# A nanobody against RNA polymerase subunit epsilon

The target is the epsilon subunit of DNA-directed RNA polymerase from Staphylococcaceae.

Target sequence: MAIFKVFFQEVNNKRIIRETTRTRYFEANSESEVRVALKGEDYNIEFVQELSPEHLQYEEANNPDYKVENV

Starting nanobody sequence: QVQLQESGGGLVQAGGSLRLSCVASGRTISDLNMVWFRQAPGKERKFVAAITRRNTYYAESVKGRFTISRDNAKNTVHLQMNSLKPEDTAVYYCHSDDYRRYENYWGKGTQVTVSS

A model of the two together, with the target as the first chain:
């Protein structure tokens, strides 16, 4: 299990409806699991990052909306 | 729009030093968290270091060798890289998080190559 940060934009009918890139965090076994879990969402996924311990410390301390979701 | 531009990359022998710079425009860096990532050939982008208003953060592999700092007057973040190793070879990217606006920005990257 690892924690992944997903960078995405919201879409409707495959068109981007919000220009700002949003992020969500998931605990999963792989990036593929995260992408499968998000198939039902209306997202354009820009990329997915696996968080190292020090990267996680930075995200947890500095993102007030930090919340890890399970796939 | 925030724009980030890296510079200072190059070829250096193992044990040497380089200083990377990232100049921001569009916003004052004192309002932003500033992060360095690196991407080795065939690998994913990995966290290197971050600087916020109050704290700095470093990947374990670079602690004691790299120092992140900022110059608010020049709207610039620096990464001082000492005791460089071949494993440090990568494209280094500057990244800015603005969690209050739910935005983030990436530079185009600067190549660092460390030879034996």
């Amino acid at each position: 299990m690892a924690i992944f940060k997903v960078f995405f934009q919201e879409v409707n009918n495959k068109r981007i409806i919000r220009e700002t890139t949003r992020t969500r965090y998931f605990e999963a076994n792989s990036e593929s699991e995260v992408r499968v879990a998000l198939k039902g969402e209306d997202y354009n996924i820009e990329f997915v990052q696996e968080l190292s311990p020090e990267h996680l410390q930075y995200e947890e301390a500095n993102n007030p909306d930090y919340k890890v979701e399970n796939v | 729009q925030v724009q980030l531009q890296e510079s200072g990359g190059g070829l250096v022998q193992a044990g040497g030093s380089l200083r990377l710079s990232c100049v921001a425009s569009g916003r004052t860096i004192s309002d932003l968290n500033m992060v360095w990532f690196r991407q080795a050939p065939g690998k994913e982008r990995k966290f290197v270091a971050a600087i916020t208003r109050r704290n700095t953060y470093y990947a374990e592999s670079v602690k004691g060798r790299f120092t992140i700092s900022r110059d608010n007057a020049k709207n610039t973040v620096h990464l001082q890289m000492n005791s460089l190793k071949p494993e440090d070879t990568a494209v280094y990217y500057c990244h800015s998080d603005d969690y209050r606006r739910y935005e983030n920005y990436w530079g185009k990257g600067t190549q660092v190559t460390v030879s034996s």

The site spans a target helix bearing Glu54, His55, Tyr58 and Asn62, the loop after it, and strands bearing Lys5, Phe7, Arg22 and Phe47. Numbering runs sequentially along each chain and follows no antibody scheme. All structures and binding outcomes here are computed, not measured. Each candidate is compared with its parent, the best design up to that point.

## CDR2 and the target helix

The first candidate combines alanine 50 to valine with alanine 59 to arginine, both in CDR2, and predicted affinity falls. Val50 still rests on target Tyr58, while Arg59 only grazes target Ser52 and Glu54. Binder Asn33 gains a hydrogen bond to target Tyr58, but binder Val35 and Phe47 lose that ring, and binder Tyr57 loses its bond to target Asn62. The branched valine may displace the ring, though either mutation could be responsible.

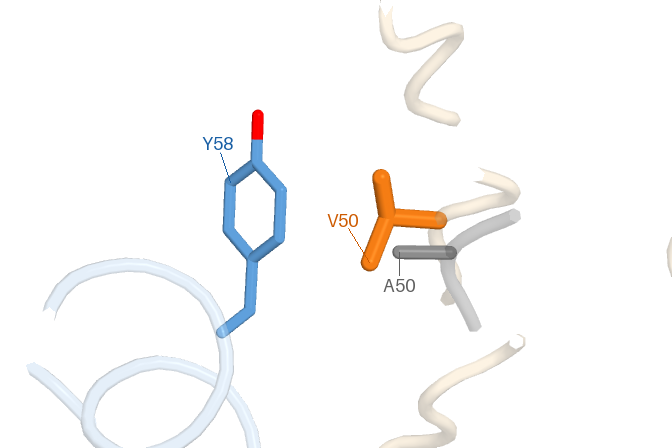
Alanine 50 to valine beside target Tyr58, with the old side chain gray, the new one orange and target residues blue. Each close-up shows one of several predicted models, with close polar atoms joined by dashes; some don't hold up in repeat predictions, and the text doesn't count them.

In the model, alanine 59 to leucine alone appears neutral for binding. The alanine hardly reaches target Glu54, and the leucine merely brushes Glu54 and Ser52, probably burying little extra surface. The parent stays.

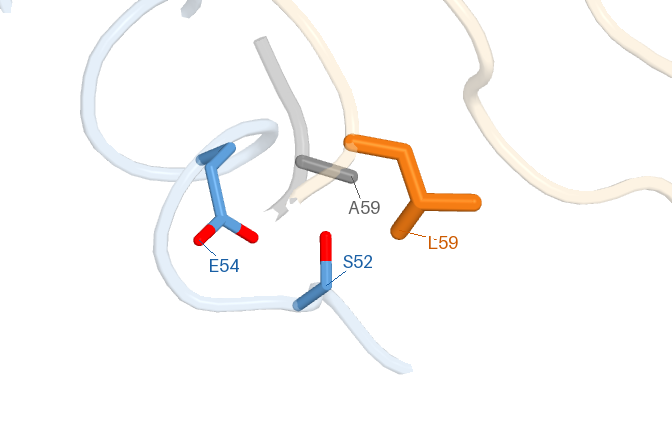
Alanine 59 to leucine near target Ser52 and Glu54.

## CDR3 and the end of the helix

Combining alanine 50 to phenylalanine, tyrosine 99 to proline and tyrosine 102 to histidine is predicted to weaken binding greatly. No reliable complex emerges. In the parent, binder Tyr99 hydrogen-bonds to target Glu59 and lies against Asn62, Asn63 and Pro64, while binder Tyr102 bonds to target Asp65. Proline could distort CDR3, and a ring at position 50 could crowd target Tyr58, but the causes cannot be separated.

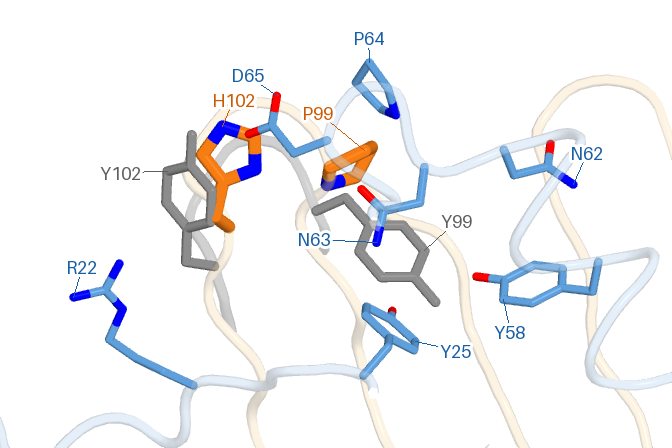
Tyrosine 99 to proline and tyrosine 102 to histidine, with target Arg22, Tyr58 and Asn62 through Asp65.

With asparagine 33 to lysine, threonine 52 to tyrosine and tyrosine 99 to phenylalanine, computed affinity declines steeply. Again the model finds no convincing placement. Binder Asn33 in CDR1 and Thr52 in CDR2 both sit against target Tyr58 in the parent, so enlarging them may overfill that space. The effect of removing the hydroxyl at position 99 cannot be read separately.

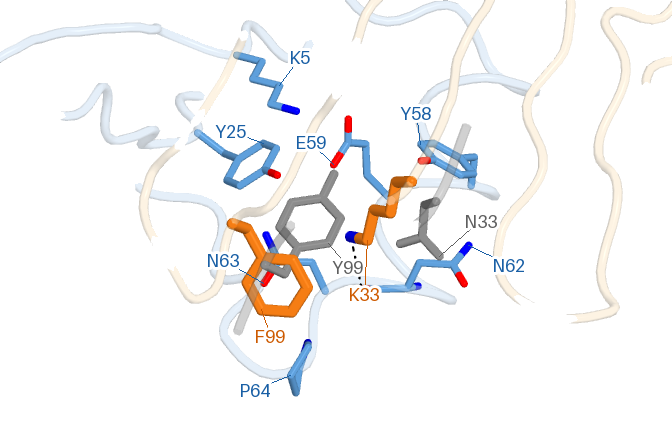
Tyrosine 99 to phenylalanine and asparagine 33 to lysine, with target Tyr58, Glu59 and Asn62 through Pro64.

Binder tyrosine 58 to aspartate, paired with tyrosine 99 to histidine, leaves predicted affinity flat. Either residue at binder position 58 only skims target Glu54. His99 gives up target Glu59 and Asn62 but hydrogen-bonds to Asn63 and keeps Pro64. Binder Asp97 loses its bond to target Tyr58, while binder Asn104 reaches target Thr21. These exchanges may cancel, and neither mutation is kept.

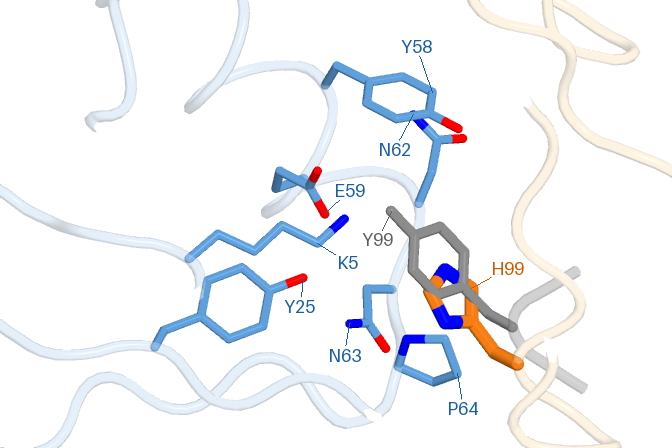
Tyrosine 99 to histidine among target Glu59, Asn62, Asn63 and Pro64.

## The acidic side of the helix

Alanine 59 to serine gives predicted parity with the parent. Like alanine, serine makes only glancing contact with target Glu54, and its hydroxyl finds no partner on the target. Binder Asn104 picks up target Thr21 without evident benefit, so the starting design remains the parent.

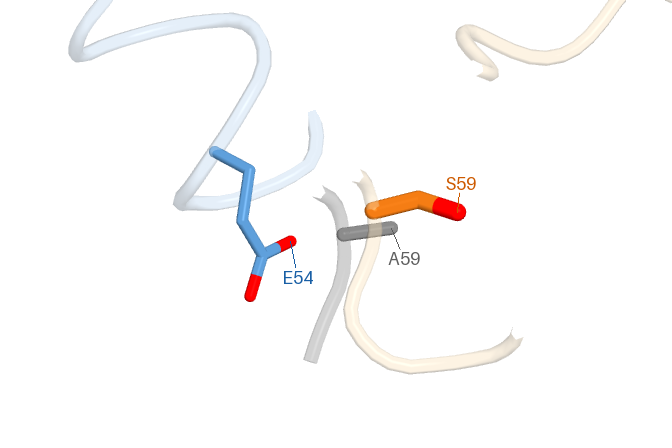
Alanine 59 to serine near target Glu54.

Alanine 59 to valine with aspartate 97 to glutamine appears to boost modelled binding. In CDR3, Asp97 forms a salt bridge with target Lys5 but also sits near the like charge of target Glu59. Neutral Gln97 sheds both interactions, keeps the hydrogen bond to target Tyr58 and packs against it. Binder Asn33 also bonds to that tyrosine, while binder Glu103 leaves target Thr20.

Val59 stays peripheral, like the leucine and serine before it. Relief of repulsion at position 97 is therefore the likelier explanation, although it is not tested alone. Both mutations enter the parent.

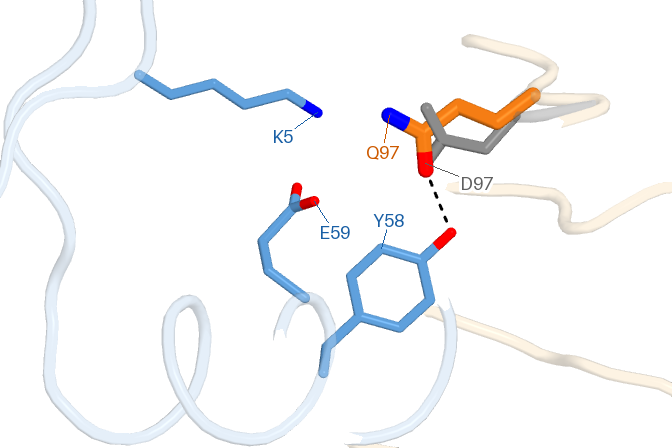
Aspartate 97 to glutamine among target Lys5, Tyr58 and Glu59.

## Around target Ala61 and Asn62

Together, arginine 54 to isoleucine, asparagine 55 to glycine and tyrosine 99 to phenylalanine are predicted to strengthen binding. In CDR2, Arg54 has no lasting target contact, whereas Ile54 covers target Ala61, a natural nonpolar match. Position 55 stays off the target. Phe99 loses the tyrosine's hydrogen bonds to target Lys5 and Glu59, keeps Asn62 and Asn63, and adds Tyr58.

Binder Thr52 now touches and hydrogen-bonds to target Asn62, while binder Asn33 loses its bond to target Tyr58. A closer fit around the helix end may explain the gain, but the credit belongs to the set, and all three mutations carry forward.

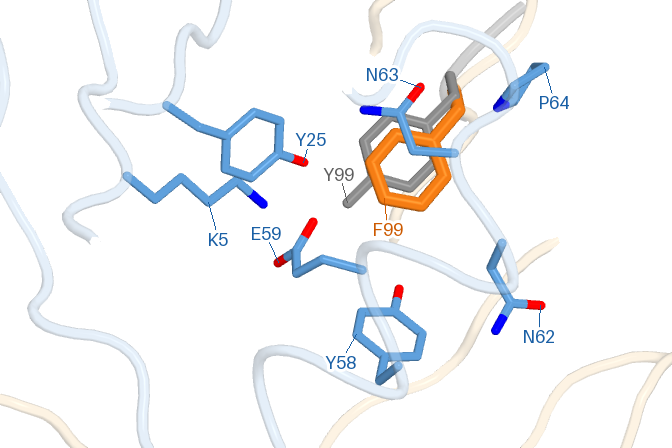
Tyrosine 99 to phenylalanine with target Lys5, Tyr58, Glu59, Asn62 and Asn63.

With tyrosine 57 to alanine, computed affinity declines relative to the parent. This CDR2 tyrosine lies across target Gln57 and Tyr58 and hydrogen-bonds to Asn62. Alanine keeps none of this, and binder Thr52 also loses target Asn62. The tyrosine seems both to grip the helix and to support its neighbour, and it is retained.

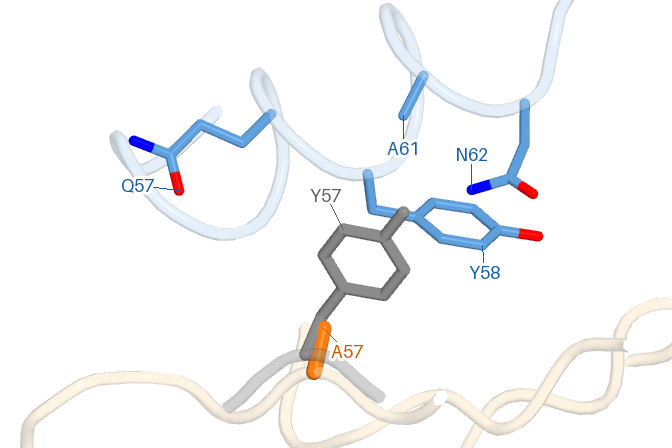
Tyrosine 57 to alanine opposite target Gln57, Tyr58, Ala61 and Asn62.

## The strand face and the rim

Asparagine 104 to isoleucine sends predicted affinity up. In CDR3, the polar asparagine rests on target Phe7. Isoleucine keeps that contact and extends to target Thr21, and its hydrocarbon side chain probably suits the aromatic surface better. Binder Gln97 gains a hydrogen bond to target Thr23, while binder Phe99 slips off target Tyr58. This candidate becomes the parent.

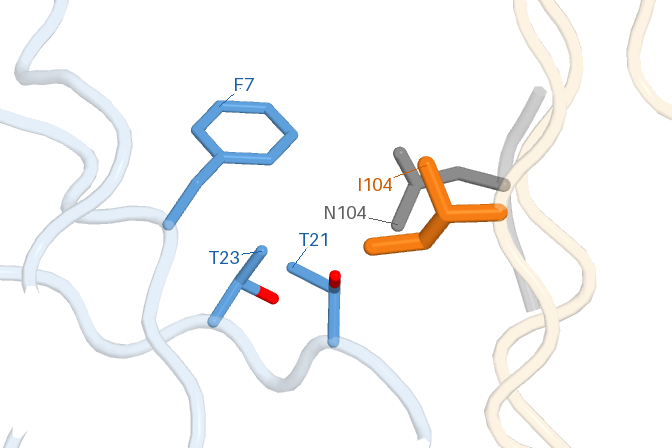
Asparagine 104 to isoleucine beside target Phe7, Thr21 and Thr23.

Binder tyrosine 58 to arginine yields no clear change in predicted affinity. Both residues barely reach target Glu54, and no salt bridge forms despite the opposite charges. Binder Ile54 adds contact with target Asn62, to no apparent effect. The parent is unchanged.

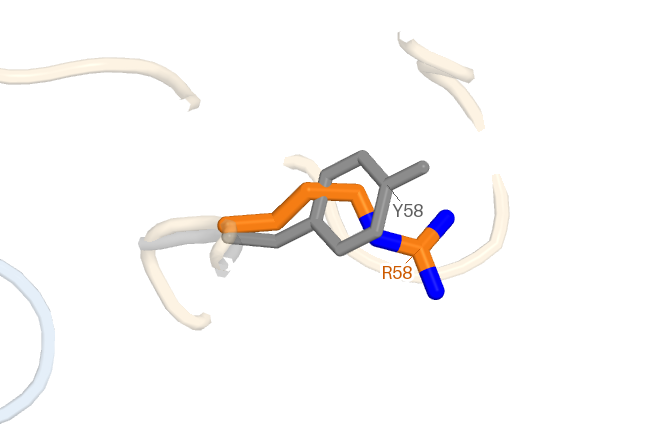
Binder tyrosine 58 to arginine, with no target residue near enough to draw.

## Around target Tyr58 and across CDR3

The combination of asparagine 33 to arginine, threonine 52 to serine and tyrosine 102 to leucine appears to compromise modelled binding severely. The complex cannot be placed with confidence. In the parent, binder Asn33 and Thr52 flank target Tyr58, Thr52 also bonds to target Asn62, and binder Tyr102 now rests on target Arg22. Arginine may be too long for its space and serine lacks threonine's methyl group, but no single cause is established.

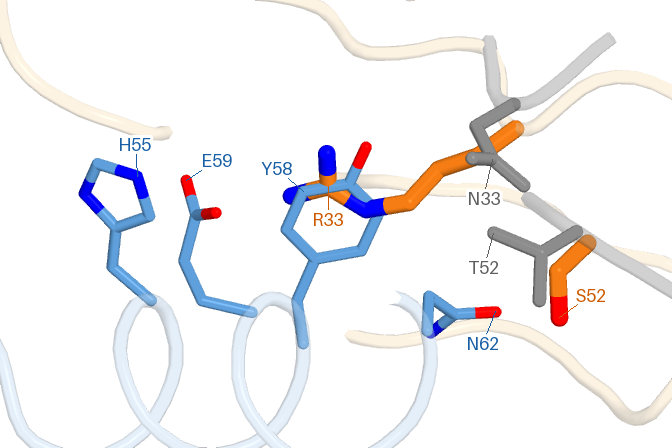
Asparagine 33 to arginine and threonine 52 to serine, overlaid on the parent's pose beside target His55, Tyr58, Glu59 and Asn62.

Valine 35 to alanine, isoleucine 54 to glutamine and isoleucine 104 to valine are together predicted to weaken binding. Ala35 in CDR1 no longer reaches target Tyr58, and Gln54 trades target Ala61 for Asn62. Val104 still touches target Phe7 and Thr21, with a smaller side chain. Each mutation reduces nonpolar bulk at the interface, so any could contribute. None is kept.

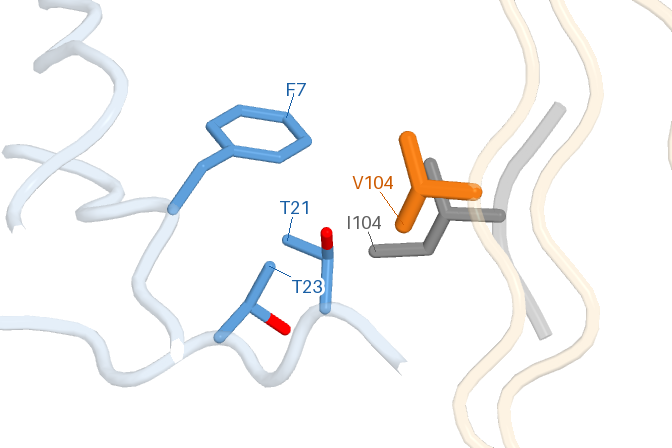
Isoleucine 104 to valine beside target Phe7, Thr21 and Thr23.

With asparagine 33 to methionine, binder tyrosine 58 to arginine and phenylalanine 99 to threonine, computed affinity drops far below the parent's. Met33 touches target Tyr58 and Asn62, Thr99 keeps target Asn63 but exchanges Asn62 for Pro64, and Arg58 remains marginal. Binder Arg45 even gains a backbone hydrogen bond to target Gln49. These contacts do not explain so large a loss. Since Arg58 alone is neutral, suspicion falls on positions 33 and 99.

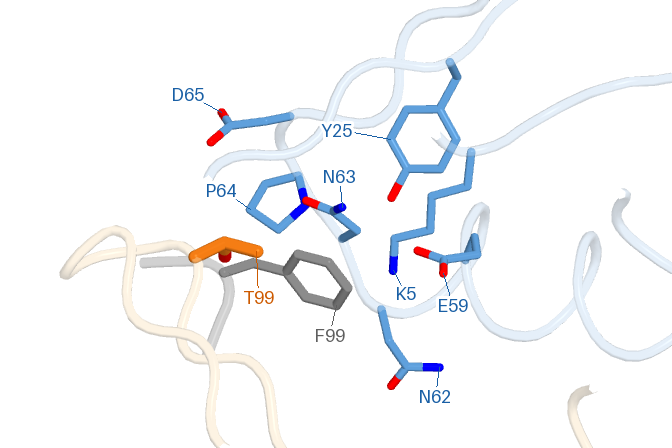
Phenylalanine 99 to threonine with target Glu59 and Asn62 through Asp65.

Tyrosine 102 to methionine leaves predicted affinity level. Methionine lies against target Arg22 as the tyrosine does, suggesting that this contact needs no aromatic ring. The parent keeps its tyrosine.

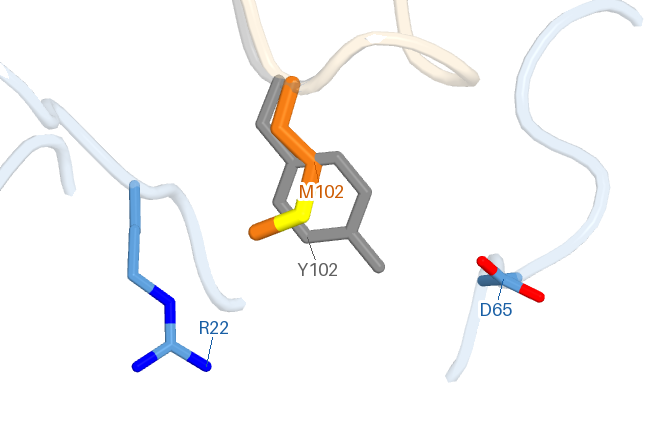
Tyrosine 102 to methionine near target Arg22 and Asp65.

Asparagine 33 to leucine, histidine 95 to phenylalanine and phenylalanine 99 to tyrosine bring a large loss in predicted affinity. No dependable binding geometry results. In the parent, binder His95 in CDR3 only brushes target Phe7. Tyrosine at 99 is accommodated in earlier parents, so likelier causes are a ring swap at 95 or a nonpolar leucine replacing Asn33 against target Tyr58. The candidate is dropped.

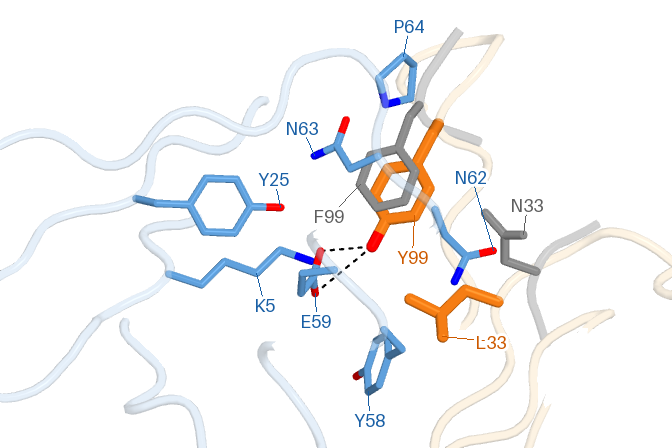
Phenylalanine 99 to tyrosine and asparagine 33 to leucine, with target Tyr58, Glu59, Asn62 and Asn63.

## The resulting interface

The best design is the parent established by asparagine 104 to isoleucine. It carries Ile54, Gly55, Val59, Gln97, Phe99 and Ile104. Its modelled interface is confident, and it is predicted to bind far better than the starting nanobody.

Final sequence: QVQLQESGGGLVQAGGSLRLSCVASGRTISDLNMVWFRQAPGKERKFVAAITRIGTYYVESVKGRFTISRDNAKNTVHLQMNSLKPEDTAVYYCHSQDFRRYEIYWGKGTQVTVSS

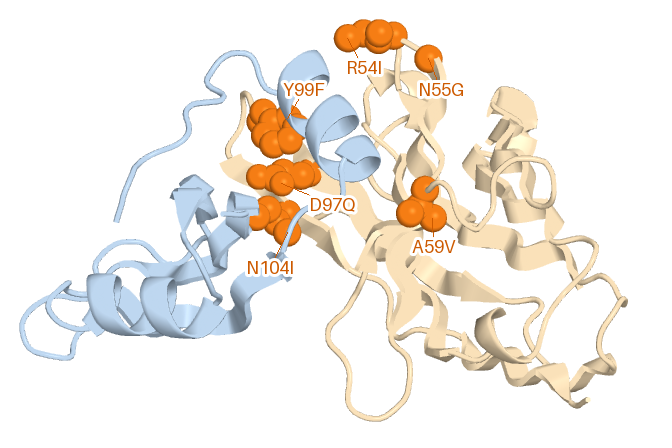
The whole final complex, with the target pale blue, the binder pale orange and side chains that differ from the start as orange spheres.

## What this target wants

The predictions favor a close fit around target Tyr58, supplied by compact binder Asn33, Val35, Ala50 and Thr52 and aromatic Phe47 and Tyr57. Binder Tyr57 and Thr52 also hydrogen-bond to target Asn62. The framework contributes too, with binder Phe37 on target Gln49 and His55, and binder Trp106 on target Phe7 and Phe47, though neither is varied.

Nonpolar side chains are favored at binder position 104, over target Phe7 and Thr21, and less certainly at 54, over target Ala61. Position 97 appears to suit a neutral polar residue, and in the final model its glutamine bonds to target Lys5 and Thr23. Position 99 accommodates a ring against target Asn62 and Asn63. Binder positions 58 and 59 seem permissive, and 102 accepts methionine.

The predictions argue against stripping binder Tyr57 and, more tentatively, against an acid at 97 near target Glu59. Replacing Asn33 or enlarging Ala50 also looks risky: every candidate that does so is predicted to bind less well, although each carries other mutations too.